The target is ribosome-binding factor A from Candidatus Vogelbacteria.

Target sequence: MPDLHHHRLERSLTELVAKFINQEASTQSLVTVTRLKLSEDQYHADIYISVLPEAEERAALAFVKNHLSELRDYVKKQANFRSLPHFTVDLDYEEKARQMGS

Starting minibinder: MSEGEKYILKLRNIHRLLQELISGKDPEKIIEELHELIKEDEHIYVFKTKDASVIAYIDDDGSLVVEITPKEQ

Predicted starting complex, target first:
């Protein structure tokens, strides 16, 4: 079916995730939402982030993991979704290591 | 230099540009440099300080979007 609708939804969710992260207090770190993969059935959304400095990676990842229910509530308020995906989050190691192979 | 190392250097440059932007330095030059640096990716960058936060990304028509939200004093 139209992949354009799926892509628009992924983009919308990505922006909401970024806005959620943006409203939480955290100094001196850059958090990049590098991609969001929404499953074909739209019940699952996998969030990938990169964090600088590297020393802040664990704290940033843990923060998002521990606030996934708050993220879900935020998304529900912003977009009037009737059904929300279950969110997961992980670091985007593929983006950092892409094309290295070796 | 590995692709991972190139990516980290790119992120450090983005981080510096966003810090300079929040501090009120020459915004036109910083916006131009930032656009050139991220023009081909679909990432969304979030940078926060105690005084402000920034979201930056490339929209569907290739324009740079930068939203700066000042924090309450």
């Amino acid at each position: 079916m139209p992949d354009l609708h799926h892509h628009r939804l992924e983009r919308s969710l990505t922006e909401l995730v970024a806005k959620f992260i943006n409203q939480e207090a955290s100094t001196q770190s850059l958090v990049t939402v590098t991609r969001l993969k929404l499953s074909e059935d739209q019940y699952h959304a996998d969030i990938y982030i990169s964090v600088l400095p590297e020393a802040e990676e664990r704290a940033a990842l843990a923060f998002v993991k521990n606030h996934l229910s708050e993220l879900r509530d935020y998304v529900k308020k912003q977009a009037n979704f009737r059904s929300l995906p279950h969110f997961t989050v992980d670091l985007d190691y593929e983006e950092k290591a892409r094309q290295m192979g070796s | 230099m590995s692709e991972g190392e190139k990516y980290i250097l790119k992120l450090r440059n983005i981080h510096r540009l966003l810090q300079e932007l929040i501090s009120g330095k020459d915004p036109e030059k910083i916006i131009e440099e930032l656009h050139e640096l991220i023009k081909e990716d679909e990432h969304i960058y979030v940078f926060k300080t105690k005084d402000a936060s920034v979201i930056a990304y490339i929209d569907d028509d290739g324009s740079l979007v930068v939203e700066i939200t000042p924090k309450e004093q």

Every structure and effect below is a model's prediction, and none has been tested in the lab.

For Ile8→Tyr + Leu11→Tyr + Ile14→Asp in the binder's first helix, the model expects binding to fall sharply. Originally Leu11 rests against target Leu30 and Leu52, Ile14 also meets Leu30, and Ile8 grazes target Leu52 and Lys96. The mutant has no reliable pose. Extra bulk and a charge beside a greasy patch are plausible problems, but the three mutations can't be separated. The starting design remains the current lead.

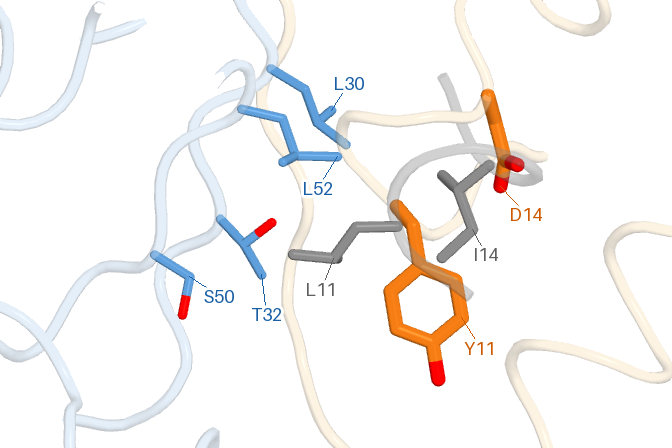
Leu11→Tyr and Ile14→Asp overlaid on the earlier pose near target Leu30, Thr32, Ser50 and Leu52, with old side chains gray, new ones orange and target residues blue. The close-ups each come from a single predicted structure, whose polar contacts are dashed; the text follows the consensus of the predictions, so the two can differ.

Checked in silico, Thr49→Lys looks like an upgrade. Thr49, in the binder's first strand, has no consistent contact with the target, while the longer lysine just reaches target Gln28. A flexible polar side chain may suit that polar neighbor, though so light a touch hardly explains the gain. This mutant becomes the current lead.

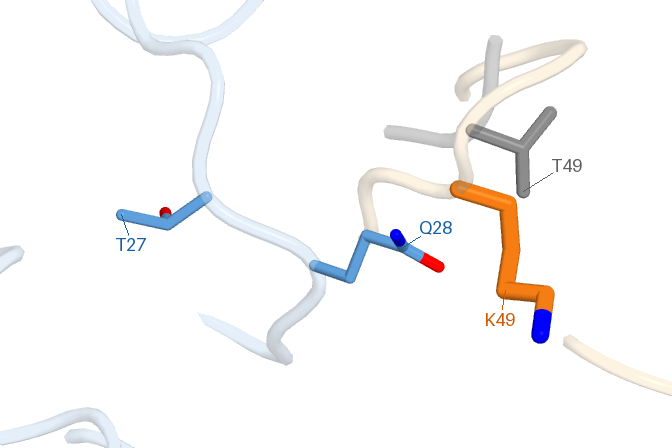
Thr49→Lys beside target Thr27 and Gln28.

Predicted binding after Ile14→Ser + Tyr45→Arg + Ile55→Thr deteriorates badly. In the lead, Ile14 brushes target Leu30, Tyr45 on the first strand covers target Leu30 and Thr32, and Ile55 on the second strand lies against target Ala18 and Lys19. The model can't place the mutant with confidence. All three swaps trade nonpolar surface for polar groups, a likely cause, but none can be singled out.

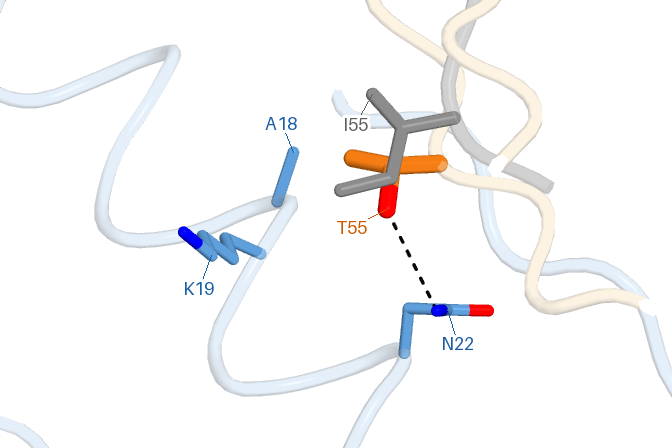
Ile55→Thr with target Ala18, Lys19 and Asn22.

With His43→Leu, the model expects a steep drop in binding. This residue sits in the loop just before the binder's first strand, and both side chains contact target Thr32 and Thr34. Elsewhere, binder His15 loses target Leu30. A flat, polar imidazole may suit the threonines better than a branched hydrocarbon, although the contacts don't account for the size of the loss.

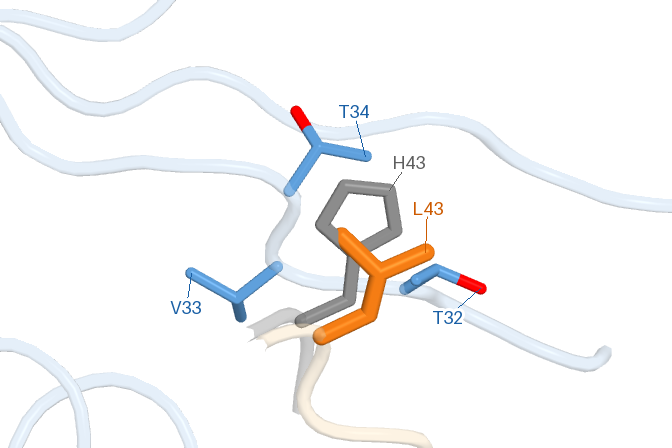
His43→Leu next to target Thr32, Val33 and Thr34.

In silico, Ile55→Leu looks like a wash. Leucine takes over isoleucine's contacts with Ala18 and Lys19 on the target helix. The two have the same size and similar greasiness, so the branch position apparently matters little here. The lead keeps Ile55.

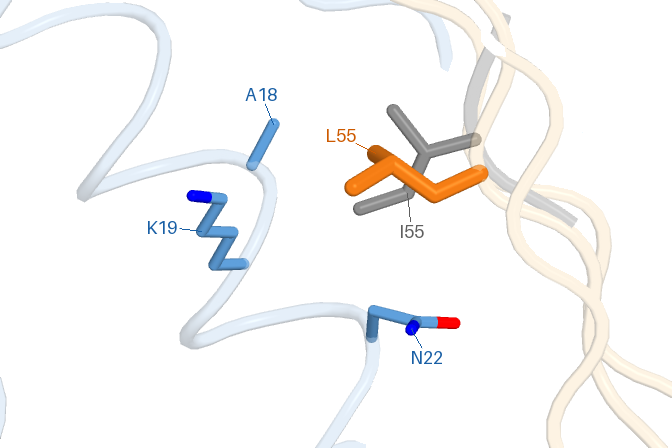
Ile55→Leu alongside target Ala18, Lys19 and Asn22.

Modelled binding after Tyr45→Phe is far weaker. Tyrosine touches both Leu30 and Thr32 on the target strand, whereas phenylalanine holds only Thr32. No hydrogen bond to the target is evident for the tyrosine hydroxyl, so its role may be to add reach or help position the ring. Tyr45 stays.

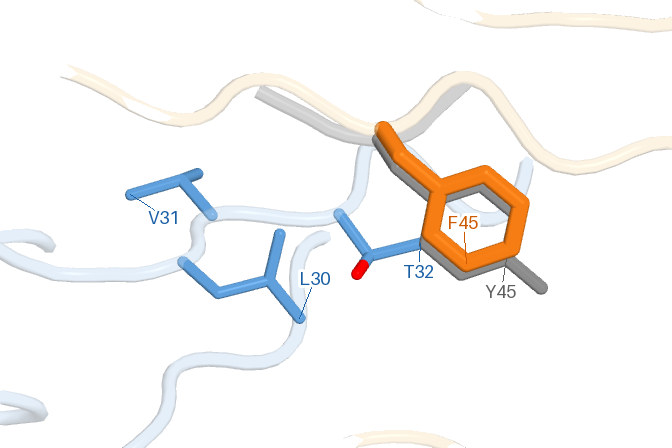
Tyr45→Phe with target Leu30, Val31 and Thr32.

For Tyr7→Phe, the model expects binding to rise. Tyr7, in the first helix, hydrogen-bonds to target Ser50 and leans on target Glu95. Phenylalanine gives up that bond but sits against both residues, while binder Ile44 loses contact with target Arg11. Perhaps the hydrogen bond doesn't repay the cost of taking the hydroxyl out of water. Phe7 joins Lys49 in the current lead.

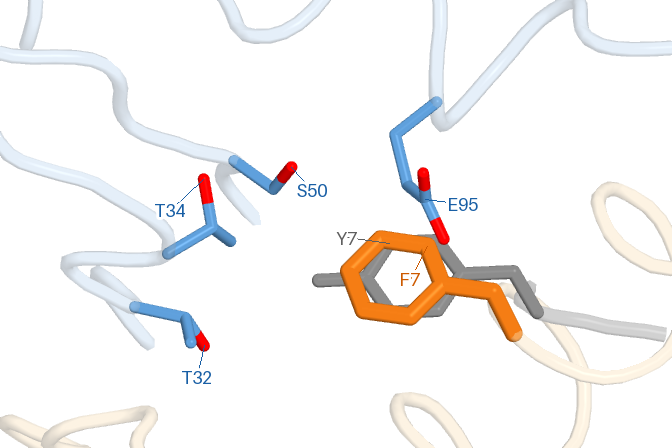
Tyr7→Phe among target Thr32, Thr34, Ser50 and Glu95.

Run through the model, Ile8→Arg + His15→Ala + Tyr57→Trp comes out as an upgrade. In the first helix, position 8 trades contact with target Lys96 for a light touch on target Glu54, and Ala15 only skims target Leu30 and Leu52, where histidine made fuller contact. On the second strand, Trp57 settles against target Glu15, where tyrosine only grazed Glu15 and Arg11.

The neighbors adjust too. Binder Leu11 switches from target Leu52 to Leu30, Arg12 picks up target Leu52, Ile55 gains target Ala18, and Phe47 loses target Ser29. The smaller alanine may let the helix reseat while tryptophan adds surface, but the credit belongs to the set. All three go into the current lead.

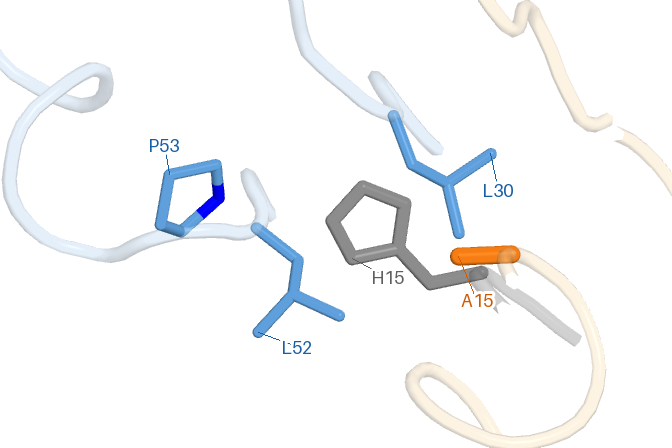
His15→Ala near target Leu30, Leu52 and Pro53.

On this updated lead, predicted binding after His43→Leu deteriorates. Leucine again keeps the contacts with target Thr32 and Thr34, and this time binder Tyr45 loses target Leu30. The penalty is smaller than before, but in both backgrounds a contact with Leu30 disappears, which suggests His43 helps seat the surrounding interface. The histidine is retained.

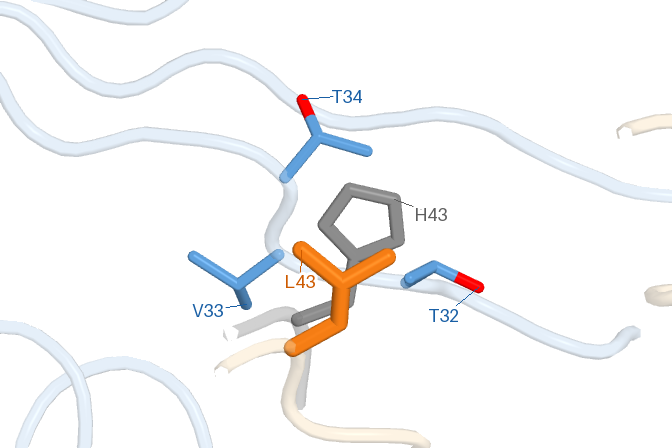
His43→Leu in the updated design, with target Thr32, Val33 and Thr34.

For Ile44→Val, the model expects binding to hold. Both first-strand residues contact Thr14, Glu15 and Ala18 on the target helix and pair with target Val33 through backbone hydrogen bonding. The shorter valine seems to cover what is needed. New hydrogen bonds from binder Glu42 to target His7 and from binder Trp57 to target Glu15 bring no net gain, so the lead is unchanged.

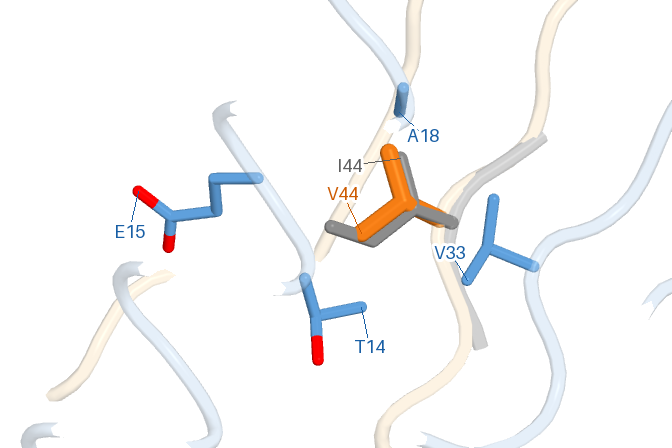
Ile44→Val with target Thr14, Glu15, Ala18 and Val33.

Checked computationally, Glu42→Asp is about even. The loop glutamate makes only glancing contact with target His7 and Arg11, while the aspartate version has a backbone-mediated hydrogen bond with Arg11. The negative charge is preserved, and side-chain length seems unimportant. Glu42 stays.

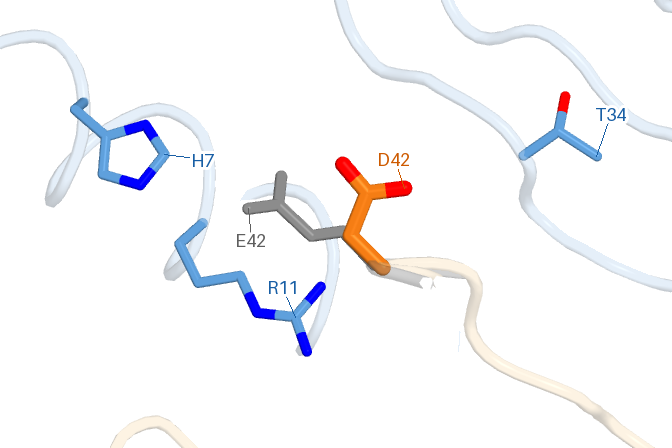
Glu42→Asp near target His7, Arg11 and Thr34.

Predicted binding after Phe47→Tyr remains comparable. Either ring lies against target Leu30 from the binder's first strand. The added hydroxyl finds no partner on the target, so the ring probably does the work. The lead keeps phenylalanine.

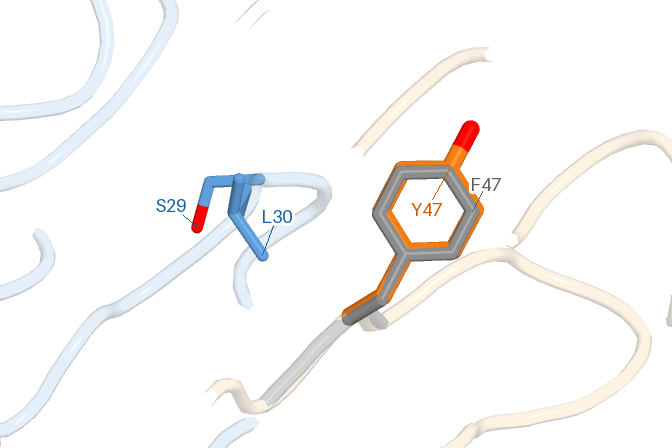
Phe47→Tyr beside target Ser29 and Leu30.

For Ser2→Ala + Phe7→Tyr + Lys48→Leu, the model expects binding to fall a long way. Lys48, in the first strand, normally lies along target Asn22 and Ala25, hydrogen-bonds to their backbone, and pairs its own backbone with target Ser29. Leu48 keeps none of this. The pose shifts, position 7 loses target Ser50, Val46 loses target Ile21, and Ile55 loses target Ala18. Position 2 has no lasting contact either way.

Earlier designs dock with Tyr7, so I suspect the loss of lysine's amine, which leucine can't replace, but this mutant doesn't isolate it. None of the three is kept.

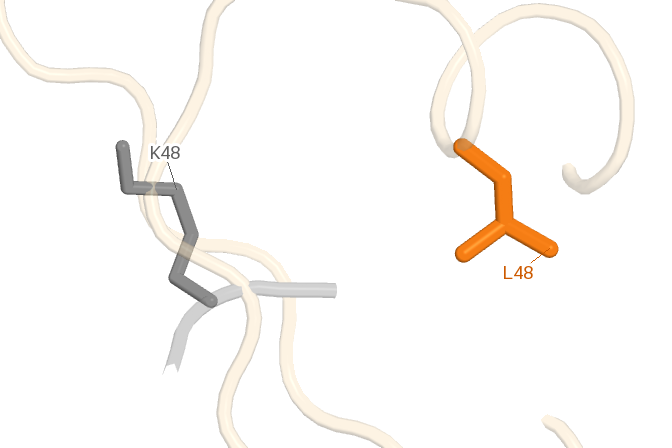
Lys48→Leu, with the old binder overlaid on the new pose and no target residue near enough to draw.

In silico, Arg8→Glu makes little difference. Arginine in this helix position brushes target Glu54, and glutamate brushes target Leu52 instead. Since reversing the charge is tolerated, attraction between Arg8 and Glu54 is unlikely to contribute much. The lead retains Arg8.

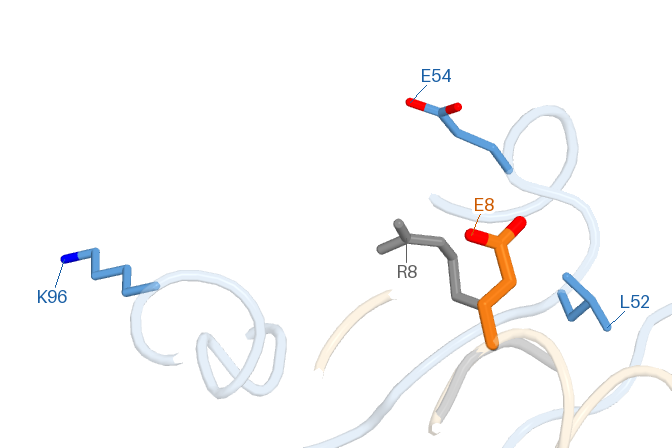
Arg8→Glu with target Leu52, Glu54 and Lys96.

Modelled binding after Trp57→Lys stays about level. The ring's contact with target Glu15 gives way to a salt bridge with the same residue. Binder Glu42 gains a hydrogen bond to target His7, while Ile55 loses target Ala18. Charge pairing and ring contact seem to be comparable ways of meeting this glutamate, and Trp57 stays.

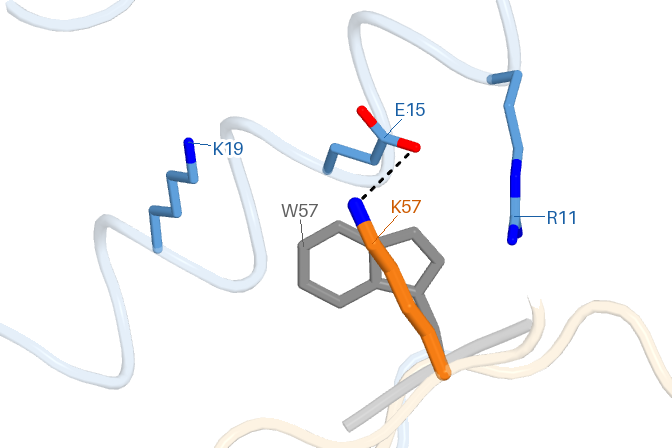
Trp57→Lys near target Arg11, Glu15 and Lys19.

With Arg12→Tyr, the model expects no real change in binding. Both side chains reach from the first helix to target Leu52. Arginine's hydrocarbon stem and tyrosine's ring can each cover a leucine, so the charge looks dispensable. The mutation isn't adopted.

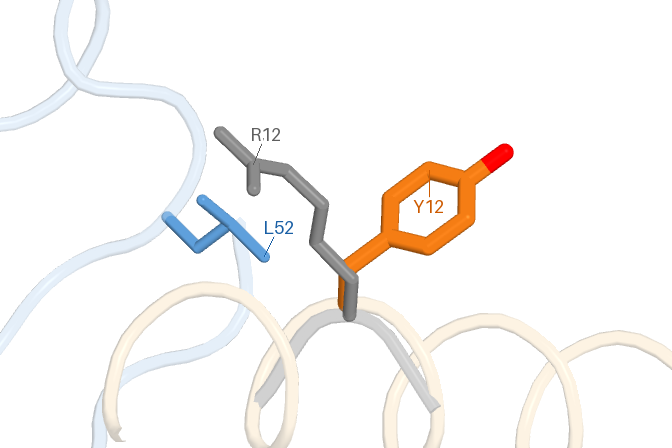
Arg12→Tyr next to target Leu52.

Checked in silico, Ser2→Asn looks neutral. Neither residue, at the binder's N-terminus, makes lasting contact with the target, so there is little for a swap between small polar side chains to disturb. Ser2 remains.

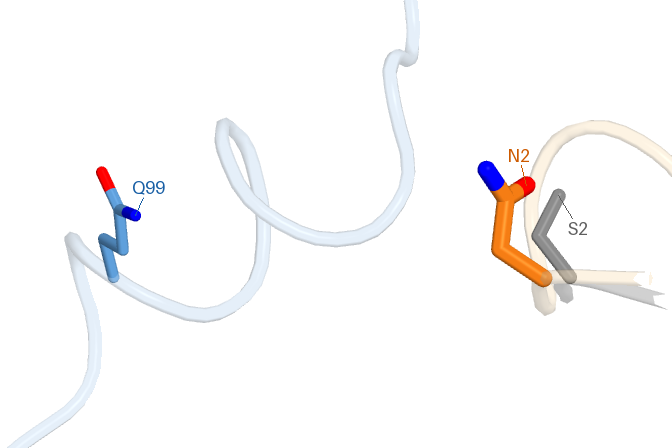
Ser2→Asn with target Gln99.

Predicted binding after Ile44→Val + Phe47→Tyr + Ile55→Leu remains comparable. Val44 preserves the helix contacts and backbone pairing with target Val33, Tyr47 stays on target Leu30, and Leu55 adds target Asn22 to Ala18 and Lys19. The hydrogen bonds from binder Glu42 to target His7 and binder Trp57 to target Glu15 reappear. These conservative swaps are as neutral together as apart, and the lead stands.

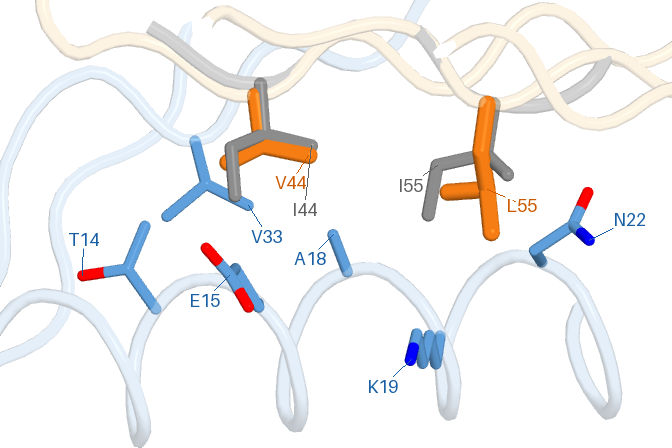
Ile44→Val and Ile55→Leu with target Thr14, Glu15, Ala18, Lys19, Asn22 and Val33.

For Ile44→Phe, the model expects binding to hold. The ring keeps isoleucine's contacts with target Thr14, Glu15 and Ala18, along with the backbone pairing to Val33. Binder Glu3 gains target Gln99, and a close like-charge approach between binder Asp59 and target Glu15 disappears, without net benefit. The site appears to accept a range of hydrophobic sizes, and Ile44 stays.

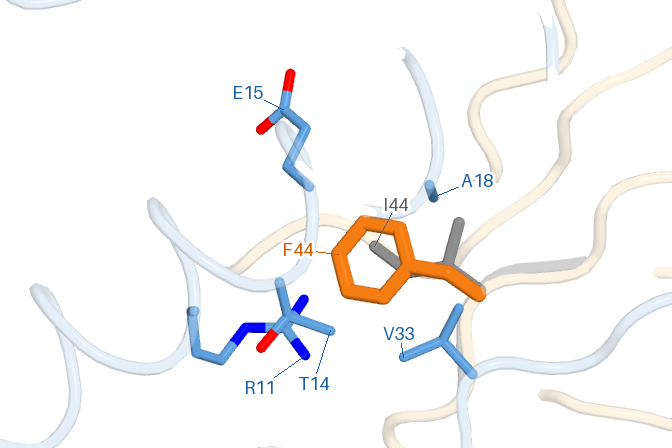
Ile44→Phe among target Arg11, Thr14, Glu15, Ala18 and Val33.

The best design overall carries Tyr7→Phe + Ile8→Arg + His15→Ala + Thr49→Lys + Tyr57→Trp. It is predicted to bind far better than the starting design, with a confidently modelled interface.

Final sequence: MSEGEKFRLKLRNIARLLQELISGKDPEKIIEELHELIKEDEHIYVFKKKDASVIAWIDDDGSLVVEITPKEQ

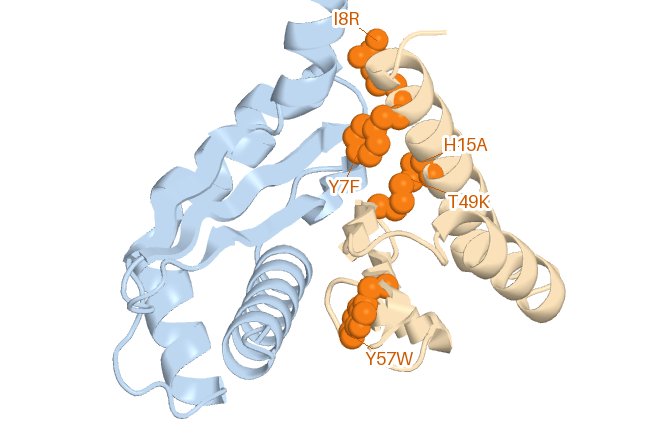
The whole final complex, with the target pale blue, the binder pale orange and side chains that differ from the start as orange spheres.

For this target, the predictions favor a binder strand whose positions 44, 46 and 48 pair backbones with target Val33, Val31 and Ser29. Facing the target helix, they favor hydrophobic side chains: Ile, Val or Phe at 44, Ile or Leu at 55, and the existing Val46, which is never varied. Binder Lys48 and Ser53 add hydrogen bonds around target Asn22, and either Trp or Lys at 57 can meet target Glu15.

Target Leu30 is best kept covered by binder Leu11, Ile14, Tyr45 and an aromatic at 47, with Arg or Tyr at 12 on target Leu52. The model prefers His43 against target Thr32 and Thr34, Phe7 against target Ser50, and Lys over Thr at 49. Ala15 is supported only as part of a combination, while positions 2, 8 and 42 tolerate the single swaps tried.

The clearest things to avoid are Leu43 and Phe45, each predicted to weaken binding on its own. Bulky or polar replacements around target Leu30, a polar residue at 55 and the loss of Lys48 also look risky, though that evidence comes only from combined mutations.